# Mutating an antibody against the protein component of ribonuclease P

The target is the protein component of ribonuclease P, the enzyme that trims precursor tRNAs, from a bacterium of the Patescibacteria group.

Target sequence: MLPRVNRLNKQKDFEAVFSRGKLKQDSFLLVRGLPNTYEFSRFGFIVSTRVSKKAVARNRLRRQMSEIIRINLKRIKKGFDIVLAARAKLVGVSYKEMEDVLLGLLKNMNIYV

Starting antibody Fv: VH: QVQLVQSGAEVKKPGASVKVSCKASGYTFTDYYMHWVRQAPGQGLEWIGKIDPEDGETHFNQKFEDRATLTVDRSTSTVYMELSSLRSEDTAVYYCAKRQYGALDYWGQGTTVTVSS VL: DIQMTQSPSSLSASVGDRVTITCRTSGNIYGNLAWYQQKPGKAPKLLIYNADWLEDAVPSRFSGSGSGTDYTLTISSLQPEDFATYYCQHGDINSGTFGGGTKVEIK

Predicted structure:
Amino acid sequence: MLPRVNRLNKQKDFEAVFSRGKLKQDSFLLVRGLPNTYEFSRFGFIVSTRVSKKAVARNRLRRQMSEIIRINLKRIKKGFDIVLAARAKLVGVSYKEMEDVLLGLLKNMNIYV
Amino acid sequence: QVQLVQSGAEVKKPGASVKVSCKASGYTFTDYYMHWVRQAPGQGLEWIGKIDPEDGETHFNQKFEDRATLTVDRSTSTVYMELSSLRSEDTAVYYCAKRQYGALDYWGQGTTVTVSS
Amino acid sequence: DIQMTQSPSSLSASVGDRVTITCRTSGNIYGNLAWYQQKPGKAPKLLIYNADWLEDAVPSRFSGSGSGTDYTLTISSLQPEDFATYYCQHGDINSGTFGGGTKVEIK
Repeated sequence: MLPRVNRLNKQKDFEAVFSRGKLKQDSFLLVRGLPNTYEFSRFGFIVSTRVSKKAVARNRLRRQMSEIIRINLKRIKKGFDIVLAARAKLVGVSYKEMEDVLLGLLKNMNIYV
Repeated sequence: QVQLVQSGAEVKKPGASVKVSCKASGYTFTDYYMHWVRQAPGQGLEWIGKIDPEDGETHFNQKFEDRATLTVDRSTSTVYMELSSLRSEDTAVYYCAKRQYGALDYWGQGTTVTVSS
Repeated sequence: DIQMTQSPSSLSASVGDRVTITCRTSGNIYGNLAWYQQKPGKAPKLLIYNADWLEDAVPSRFSGSGSGTDYTLTISSLQPEDFATYYCQHGDINSGTFGGGTKVEIK
């Protein structure tokens, strides 16, 4: 899946991104991006029970978002901590539609080329 | 099952100090900041400060910086808030609260501190 | 530090009413805003974080909105258990400024 160096692991790192990260969102996804001090970007994925009560469904959405990032990693700017959070409307959206929304938000944030 | 259990009510005289404990359970204690908030009778919520339980690093509201001390005992998953040089204006309910995603998602039950002659 | 101005300071409403509470900030907080409910003698309870994300187990009649410096908490149909004081908070990592609160009372 996503390489280990590109994973946002610590809860306190999520806090920094939530507190001070630049926000872009629509009805499907929320994205926050915060410059870091590394030569690589790190990604965190949030799918709450408000999106789906089924753990299997939540894990599937996380894996889909992670895979979209992995495949497009070379087109995403380095040096950012990025949190991607699903909203309820993302449930039932095709993989291609999810990719378009996700990459579109990163482009609007000026971190995807 | 996240729980924050605080120590009991305190009655103090002006000039004394008070130390309130907050024992955490149900989550990885060192992964999340712990905040302290107080509320004077009939008043709003006032942020005191926070501590990182992993390394003990703190940040305070400037109003309290000279009188408040936050410490942690990682072996018991407990945070302590000490407020010195107490005045009657320090009479309040003191809360600890866990932070996640830019908010205080779990709160202790509160500790009433009464400062009176 | 960002100042938080909450209005109104109190309001009276009936069960079933739509209630709107506002929180204005002295500078852009980029949606980093939480809403809390507090009943007398109880600790505050988180309702909404990140401006419009409902905390788990919070009823869907609660909603948040806003961006920049203007944020709103809405209760679409007030219930008896919703009579309480509501606070907004800027979720900065190194501070935690609260609004002055809004007391919602039964008419």

The site spans a helical stretch from Gln11 to Arg20, strands carrying Leu23, Leu30, Arg32, Ile46 and Ala85, and loops carrying Thr49, Arg50 and Arg87. Antibody residues are marked heavy or light and numbered sequentially along each chain; unmarked residues belong to the target.

All structures and outcomes here come from computational predictions of the interface, not from measurements. Each trial is compared with the parent sequence, the best design up to that point.

## Trial 1: light Asn50Tyr/Asp92Leu

Light Asn50, in CDR-L2, rests against Phe18 and hydrogen-bonds to Arg32, while light Asp92, in CDR-L3, forms a salt bridge with Arg20. What happens when both become more hydrophobic?

Prediction: The pair is strongly disfavored by the calculation. No reliable pose emerges, possibly because both arginines lose their polar partners.

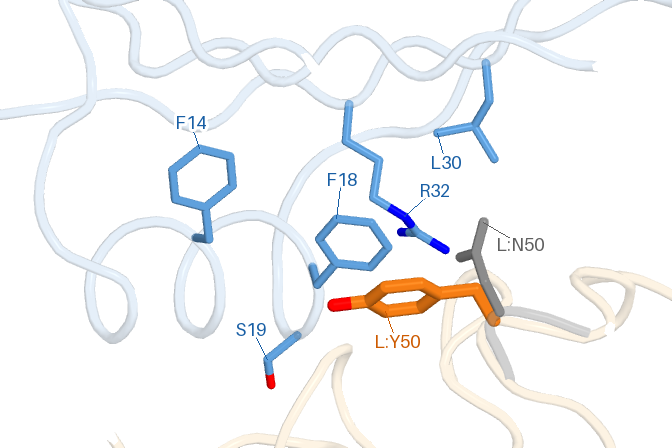
Light Asn50Tyr, overlaid on the parent's pose near Phe18 and Arg32, with the old side chain gray, the new one orange and target residues blue. The close-ups each come from a single predicted structure, whose polar contacts are dashed; the discussion ignores those that don't recur across predictions.

## Trial 2: heavy Asp52Thr/Tyr101Trp/Gly102Asp

Heavy Asp52, in CDR-H2, pairs with Lys12. In CDR-H3, heavy Tyr101 lies against Phe14, Phe18 and Ile46, and both it and heavy Gly102 make backbone hydrogen bonds to Glu15. How do a relocated acid and a larger ring fare?

Prediction: The calculation strongly disfavors them and cannot place the antibody with confidence. A lost salt bridge, a crowded ring or an acid beside Glu15 could each be responsible.

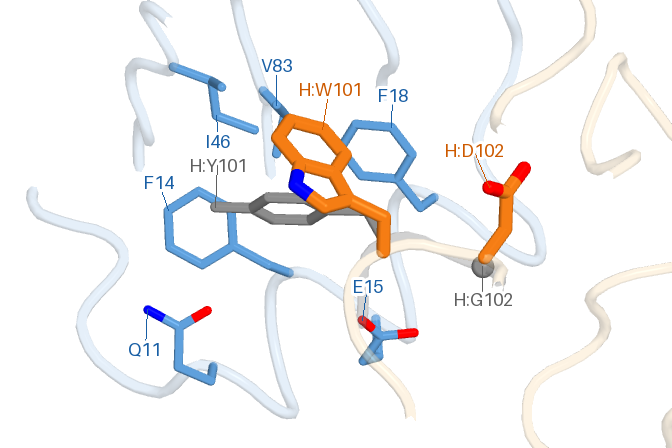
Heavy Tyr101Trp/Gly102Asp, overlaid on the parent's pose near Glu15, Phe18 and Ile46.

## Trial 3: heavy Gln100Leu, light Asn94Tyr

Heavy Gln100 hydrogen-bonds to Gln11, and light Asn94 only grazes Arg20. What do less polar side chains do at these CDR3 positions?

Prediction: This variant is strongly disfavored, and its pose is uncertain. Leucine cannot make the side-chain hydrogen bond, but so modest a contact hardly explains the size of the effect.

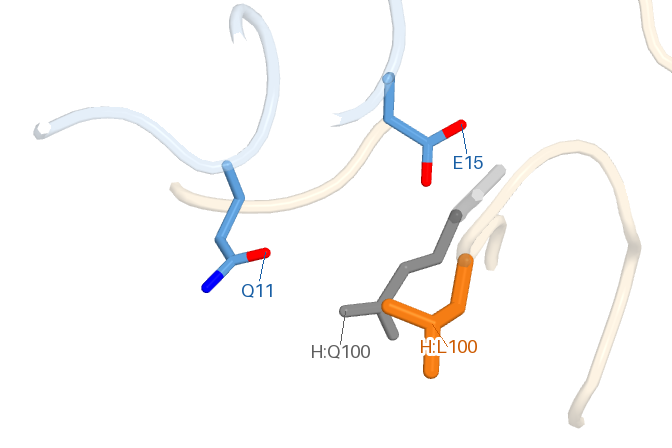
Heavy Gln100Leu beside Gln11 and Glu15.

## Trial 4: light Tyr30Glu/Glu55Gln

Light Tyr30, in CDR-L1, makes a backbone hydrogen bond to Arg32, and light Glu55, in CDR-L2, makes one to Arg50. What comes of shifting a negative charge from one loop to the other?

Prediction: The calculation strongly favors the pair, which enters the parent sequence. Both backbone bonds persist, and light Glu30 adds a hydrogen bond to the backbone of Leu23. Elsewhere, heavy Tyr33 now meets Glu15, light Tyr49 meets Phe18 and light Trp53 meets Arg87. An acid plausibly suits the basic surroundings of Lys22 and Arg32, though the two mutations share the credit.

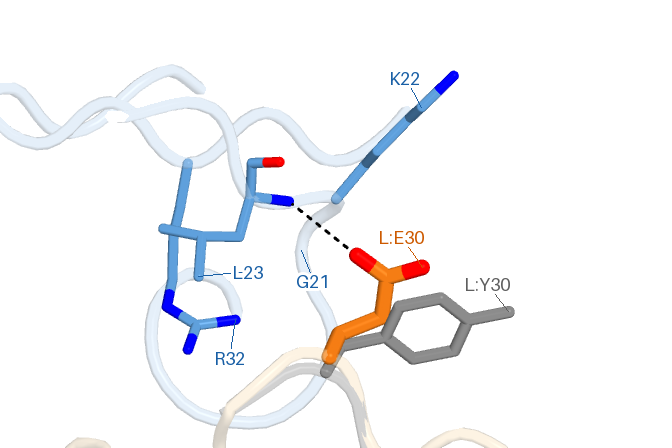
Light Tyr30Glu near Lys22, Leu23 and Arg32.

## Trial 5: heavy Tyr33Gly/Asp52Asn

Heavy Tyr33, in CDR-H1, lies against Lys12 and Glu15, and heavy Asp52 forms a salt bridge with the same lysine. What follows from removing the ring and neutralizing the acid?

Prediction: The result is strongly disfavored, with no dependable pose. Lys12 probably loses both a supporting surface and a countercharge.

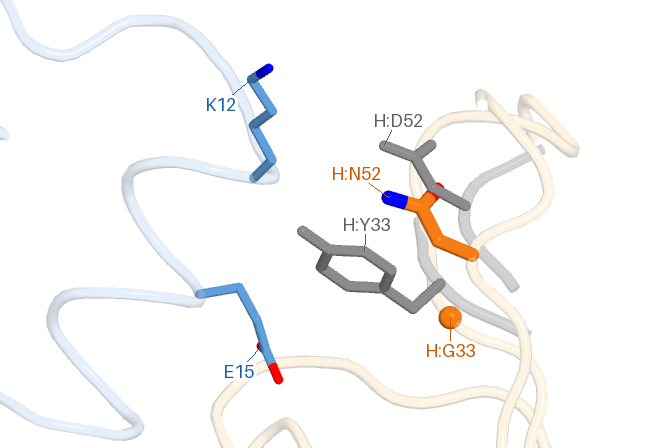
Heavy Tyr33Gly/Asp52Asn beside Lys12 and Glu15.

## Trial 6: heavy Tyr33Asn, light Asn94Tyr

Heavy Tyr33 covers parts of Lys12 and Glu15, whereas light Asn94 scarcely reaches Arg20. What if they trade side chains?

Prediction: The swap is disfavored by the calculation. Light Tyr94 settles against Arg20 and light Gly91 makes a backbone hydrogen bond to Ser19, but heavy Asn33 only brushes Lys12. The new packing apparently does not repay the loss of the heavy-chain ring.

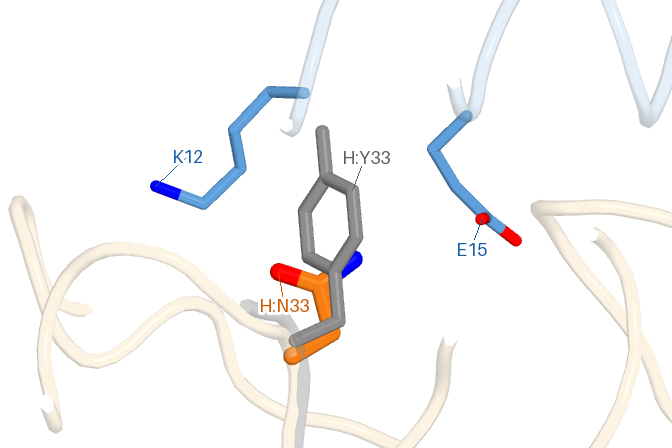
Heavy Tyr33Asn beside Lys12 and Glu15.

## Trial 7: heavy Arg99Ile/Gly102Asn

Heavy Arg99 lies along Glu15, forms a salt bridge with it and hydrogen-bonds to Ser19. Heavy Gly102 binds Glu15 through its backbone. How does CDR-H3 respond to isoleucine and asparagine?

Prediction: The calculation disfavors the change. Heavy Ile99 still touches Glu15 and heavy Asn102 reaches Phe18, but the salt bridge and the arginine's bond to Ser19 disappear. So do the backbone bonds from heavy positions 101 and 102 to Glu15, suggesting that the loop loses its hold on this glutamate.

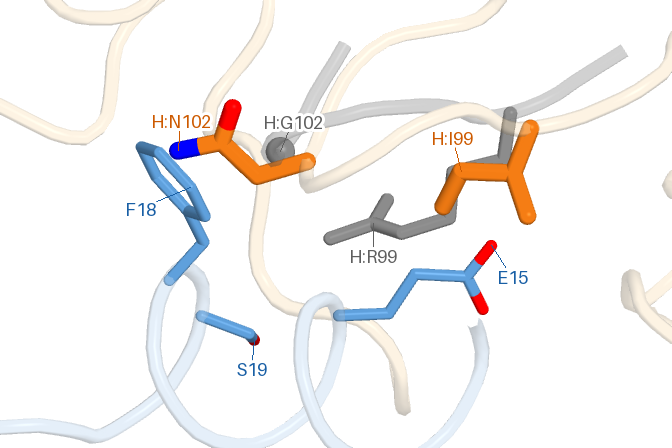
Heavy Arg99Ile/Gly102Asn near Glu15, Phe18 and Ser19.

## Trial 8: heavy Tyr101Phe/Gly102Ala, light Trp53Phe

Heavy Tyr101 contacts Phe18 and Ile46 and, like heavy Gly102, binds Glu15 through its backbone. Light Trp53 rests on Leu30, Ala85 and Arg87. What do two trimmed aromatics and an added methyl group do?

Prediction: The set is favored by the calculation and joins the parent sequence. Both phenylalanines keep their predecessors' contacts, and heavy Ala102 touches Phe18 while preserving its bond to Glu15. The methyl may fill a small gap, although no mutation is tested alone.

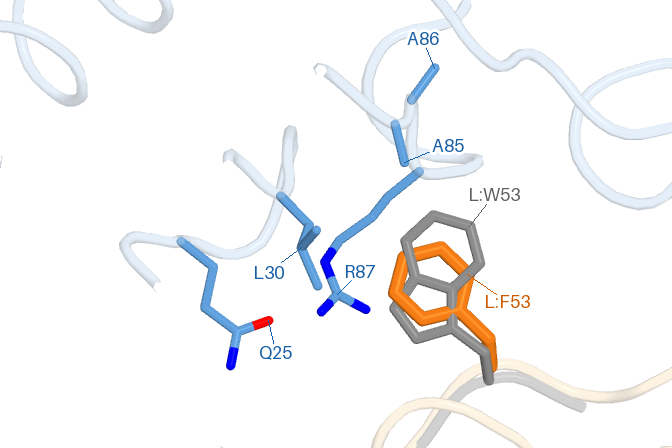
Light Trp53Phe near Leu30, Ala85 and Arg87.

## Trial 9: heavy Phe101Ser, light Asn50Asp/Gln55Arg

Heavy Phe101 sits against Phe18 and Ile46, light Asn50 touches Phe18 and bonds to Arg32, and light Gln55 makes a backbone bond to Arg50. How do a small polar residue and two new charges fare?

Prediction: They are strongly disfavored, and the pose becomes unreliable. Serine probably leaves the hydrophobic patch uncovered, while the new arginine may repel Arg50.

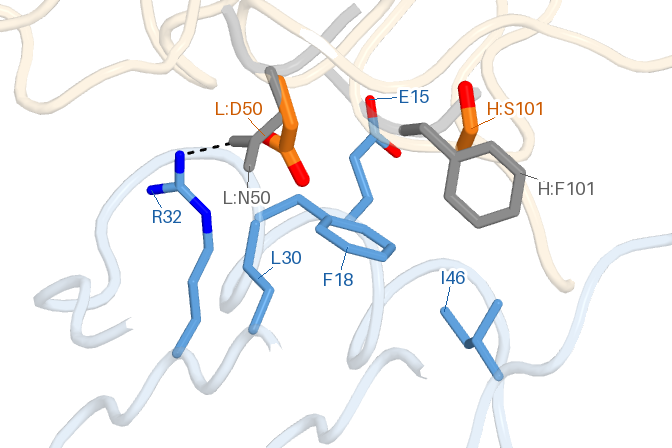
Light Asn50Asp and heavy Phe101Ser near Phe18, Arg32 and Ile46.

## Trial 10: heavy Thr30Trp/Tyr32Thr, light Asn50Phe

In CDR-H1, heavy Thr30 makes a backbone bond to Lys12 and heavy Tyr32 leans on Gln11. Light Asn50 contacts Phe18 and Arg32. What does redistributing the aromatic rings do?

Prediction: This combination is disfavored by the calculation. Both heavy positions keep their contacts, and light Phe50 still meets Phe18 but cannot hydrogen-bond to Arg32. Light Ile93 gains contact with Ser19, while heavy Tyr33 leaves Glu15 and heavy Arg99 releases Ser19. The lost hydrogen bonds are a plausible cost.

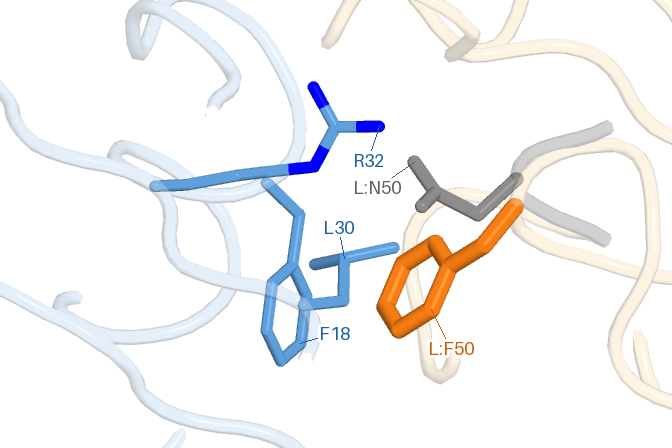
Light Asn50Phe near Phe18, Leu30 and Arg32.

## Trial 11: heavy Tyr33Asp/Gln100Arg

Heavy Tyr33 lies against Lys12 and Glu15, and heavy Gln100 now only skims Gln11 and Glu15. What happens with an acid near the lysine and a base near the glutamate?

Prediction: The calculation strongly disfavors the pair. Neither forms a salt bridge: heavy Asp33 hardly reaches Lys12, and heavy Arg100 stays peripheral. Heavy Tyr32 gains a hydrogen bond to Gln11, but that seems a poor return for the missing ring.

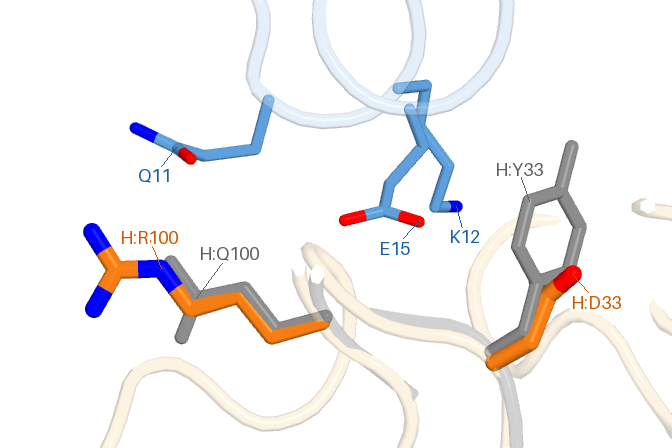
Heavy Tyr33Asp/Gln100Arg near Gln11, Lys12 and Glu15.

## Trial 12: heavy Gln100Lys/Phe101Tyr/Ala102Gly

Heavy Gln100 is at the fringe of the interface, heavy Phe101 contacts Phe18 and Ile46, and heavy Ala102 touches Phe18. What if a lysine accompanies the original tyrosine and glycine?

Prediction: The variant is disfavored. Heavy Tyr101 matches the phenylalanine's contacts, heavy Lys100 merely grazes Glu15, and heavy Gly102 keeps its backbone bond but loses Phe18. The missing methyl or the unpaired charge may be the cause.

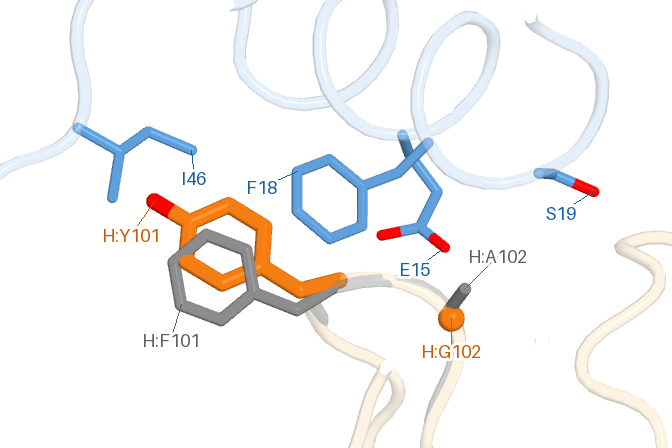
Heavy Phe101Tyr/Ala102Gly near Glu15, Phe18 and Ile46.

## Trial 13: heavy Tyr33Phe/Arg99Ser

Heavy Tyr33 rests against Lys12 and Glu15, while heavy Arg99 pairs with Glu15 and bonds to Ser19. What comes of dropping the ring's hydroxyl and shortening the arginine to serine?

Prediction: The calculation disfavors this pair. Heavy Phe33 preserves the packing, and light Gly91 and light Ile93 gain backbone bonds to Ser19. Heavy Ser99, however, offers Glu15 only a neutral hydrogen bond, so the lost salt bridge is the likelier cause.

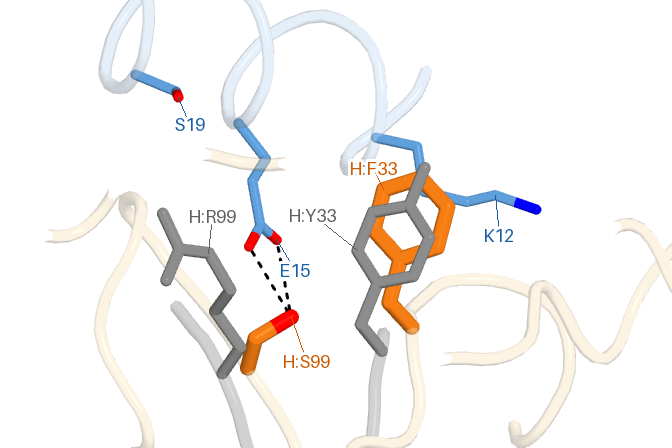
Heavy Tyr33Phe/Arg99Ser near Lys12, Glu15 and Ser19.

## Trial 14: heavy Gln100Leu, light Tyr49Phe/Asp52Trp

Heavy Gln100 skims Gln11 and Glu15, the framework residue light Tyr49 has no consistent target contact in this parent, and light Asp52 forms a salt bridge with Arg87. How does a more hydrophobic set fare?

Prediction: It is strongly disfavored by the calculation. Light Trp52 finds Leu23 and Leu30 but gives up the salt bridge, while the other two positions remain marginal. Pairing with Arg87 appears to be worth more than the added packing.

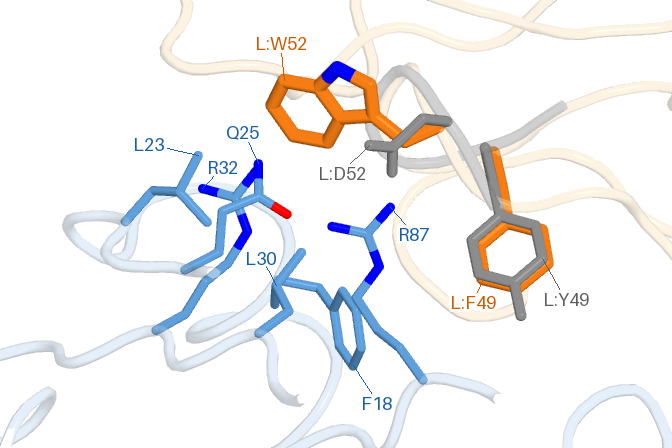
Light Asp52Trp/Tyr49Phe near Leu23, Leu30 and Arg87.

## Trial 15: heavy Phe101Tyr, light Gly96Val

Heavy Phe101 contacts Phe18 and Ile46 and binds Glu15 through its backbone. Light Gly96, in CDR-L3, makes no lasting contact with the target. What do a restored hydroxyl and a branched side chain do?

Prediction: The calculation favors the pair, and both pass into the parent sequence. Heavy Tyr101 keeps the same contacts and light Val96 stays off the target, while light Ile93 gains contact with Ala16. Valine might steady CDR-L3, but the contacts alone do not settle the reason.

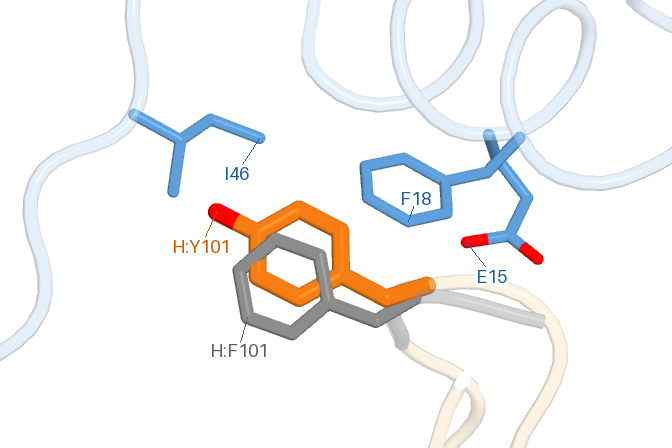
Heavy Phe101Tyr near Glu15, Phe18 and Ile46.

## Trial 16: heavy Tyr33Asn, light Asn50Met/Asn94Lys

Heavy Tyr33 lies against Lys12 and Glu15, light Asn50 contacts Phe18 and Arg32, and light Asn94 brushes Arg20. What do asparagine, methionine and lysine bring to these positions?

Prediction: The trio is strongly disfavored and yields no trustworthy pose. Losing the ring, losing the amide partner of Arg32 and placing a positive charge near Arg20 may all contribute.

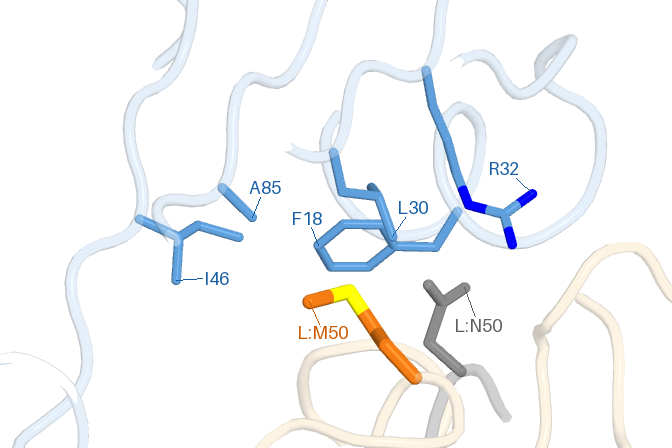
Light Asn50Met near Phe18, Leu30 and Arg32.

## Trial 17: light Asn50Lys/Ile93Val

Light Asn50 touches Phe18 and hydrogen-bonds to Arg32, and light Ile93 rests against Ala16 and Arg20. What follows from a long basic side chain at the first position and a shorter hydrophobic one at the second?

Prediction: The calculation strongly disfavors them, leaving the pose unresolved. Lysine beside Arg32 is a more obvious suspect than the conservative valine, though the two are not separated.

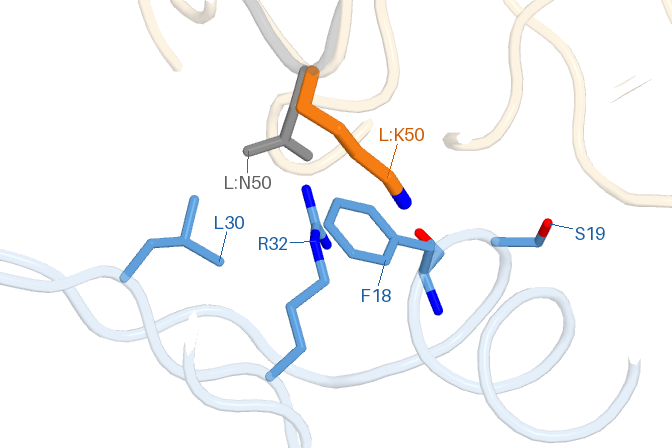
Light Asn50Lys, overlaid on the parent's pose near Phe18 and Arg32.

## The final design

The best design is the one from trial 15, carrying heavy Gly102Ala and light Tyr30Glu/Trp53Phe/Glu55Gln/Gly96Val, with heavy position 101 back at tyrosine. The calculation strongly favors it over the start and predicts its interface with confidence.

Final sequence: VH: QVQLVQSGAEVKKPGASVKVSCKASGYTFTDYYMHWVRQAPGQGLEWIGKIDPEDGETHFNQKFEDRATLTVDRSTSTVYMELSSLRSEDTAVYYCAKRQYAALDYWGQGTTVTVSS VL: DIQMTQSPSSLSASVGDRVTITCRTSGNIEGNLAWYQQKPGKAPKLLIYNADFLQDAVPSRFSGSGSGTDYTLTISSLQPEDFATYYCQHGDINSVTFGGGTKVEIK

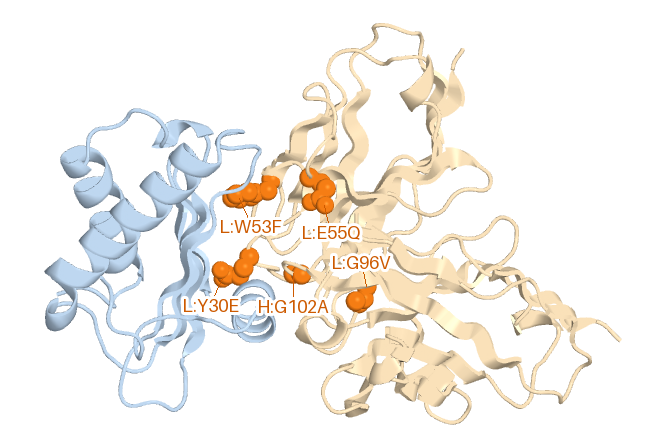
The final complex, with the target pale blue, the antibody pale orange and side chains that differ from the start as orange spheres.

## What this target wants from a binder

Every trial combines mutations, so preferences at single positions are inferences. The predictions favor acids facing the target's basic residues: heavy Asp52 and Glu54 at Lys12, light Asp52 at Arg87, light Asp92 at Arg20, and light Glu30 near Arg32, where it bonds to the Leu23 backbone. For Glu15, they favor heavy Arg99 together with backbone hydrogen bonds from heavy positions 101 and 102.

Aromatic rings supply much of the modelled packing: heavy Tyr33 against Lys12 and Glu15, tyrosine or phenylalanine at heavy 101 against Phe18 and Ile46, and light Phe53 against Leu30, Ala85 and Arg87. Heavy 102 appears to need a small side chain, with alanine in the best design. Light 50 is best left as asparagine, between Phe18 and Arg32, since every variant replacing it is disfavored.

The predictions argue against shrinking the rings at heavy 33 and 101 to small residues, trading salt bridges for hydrophobic bulk, and adding positive charge beside the target's arginines.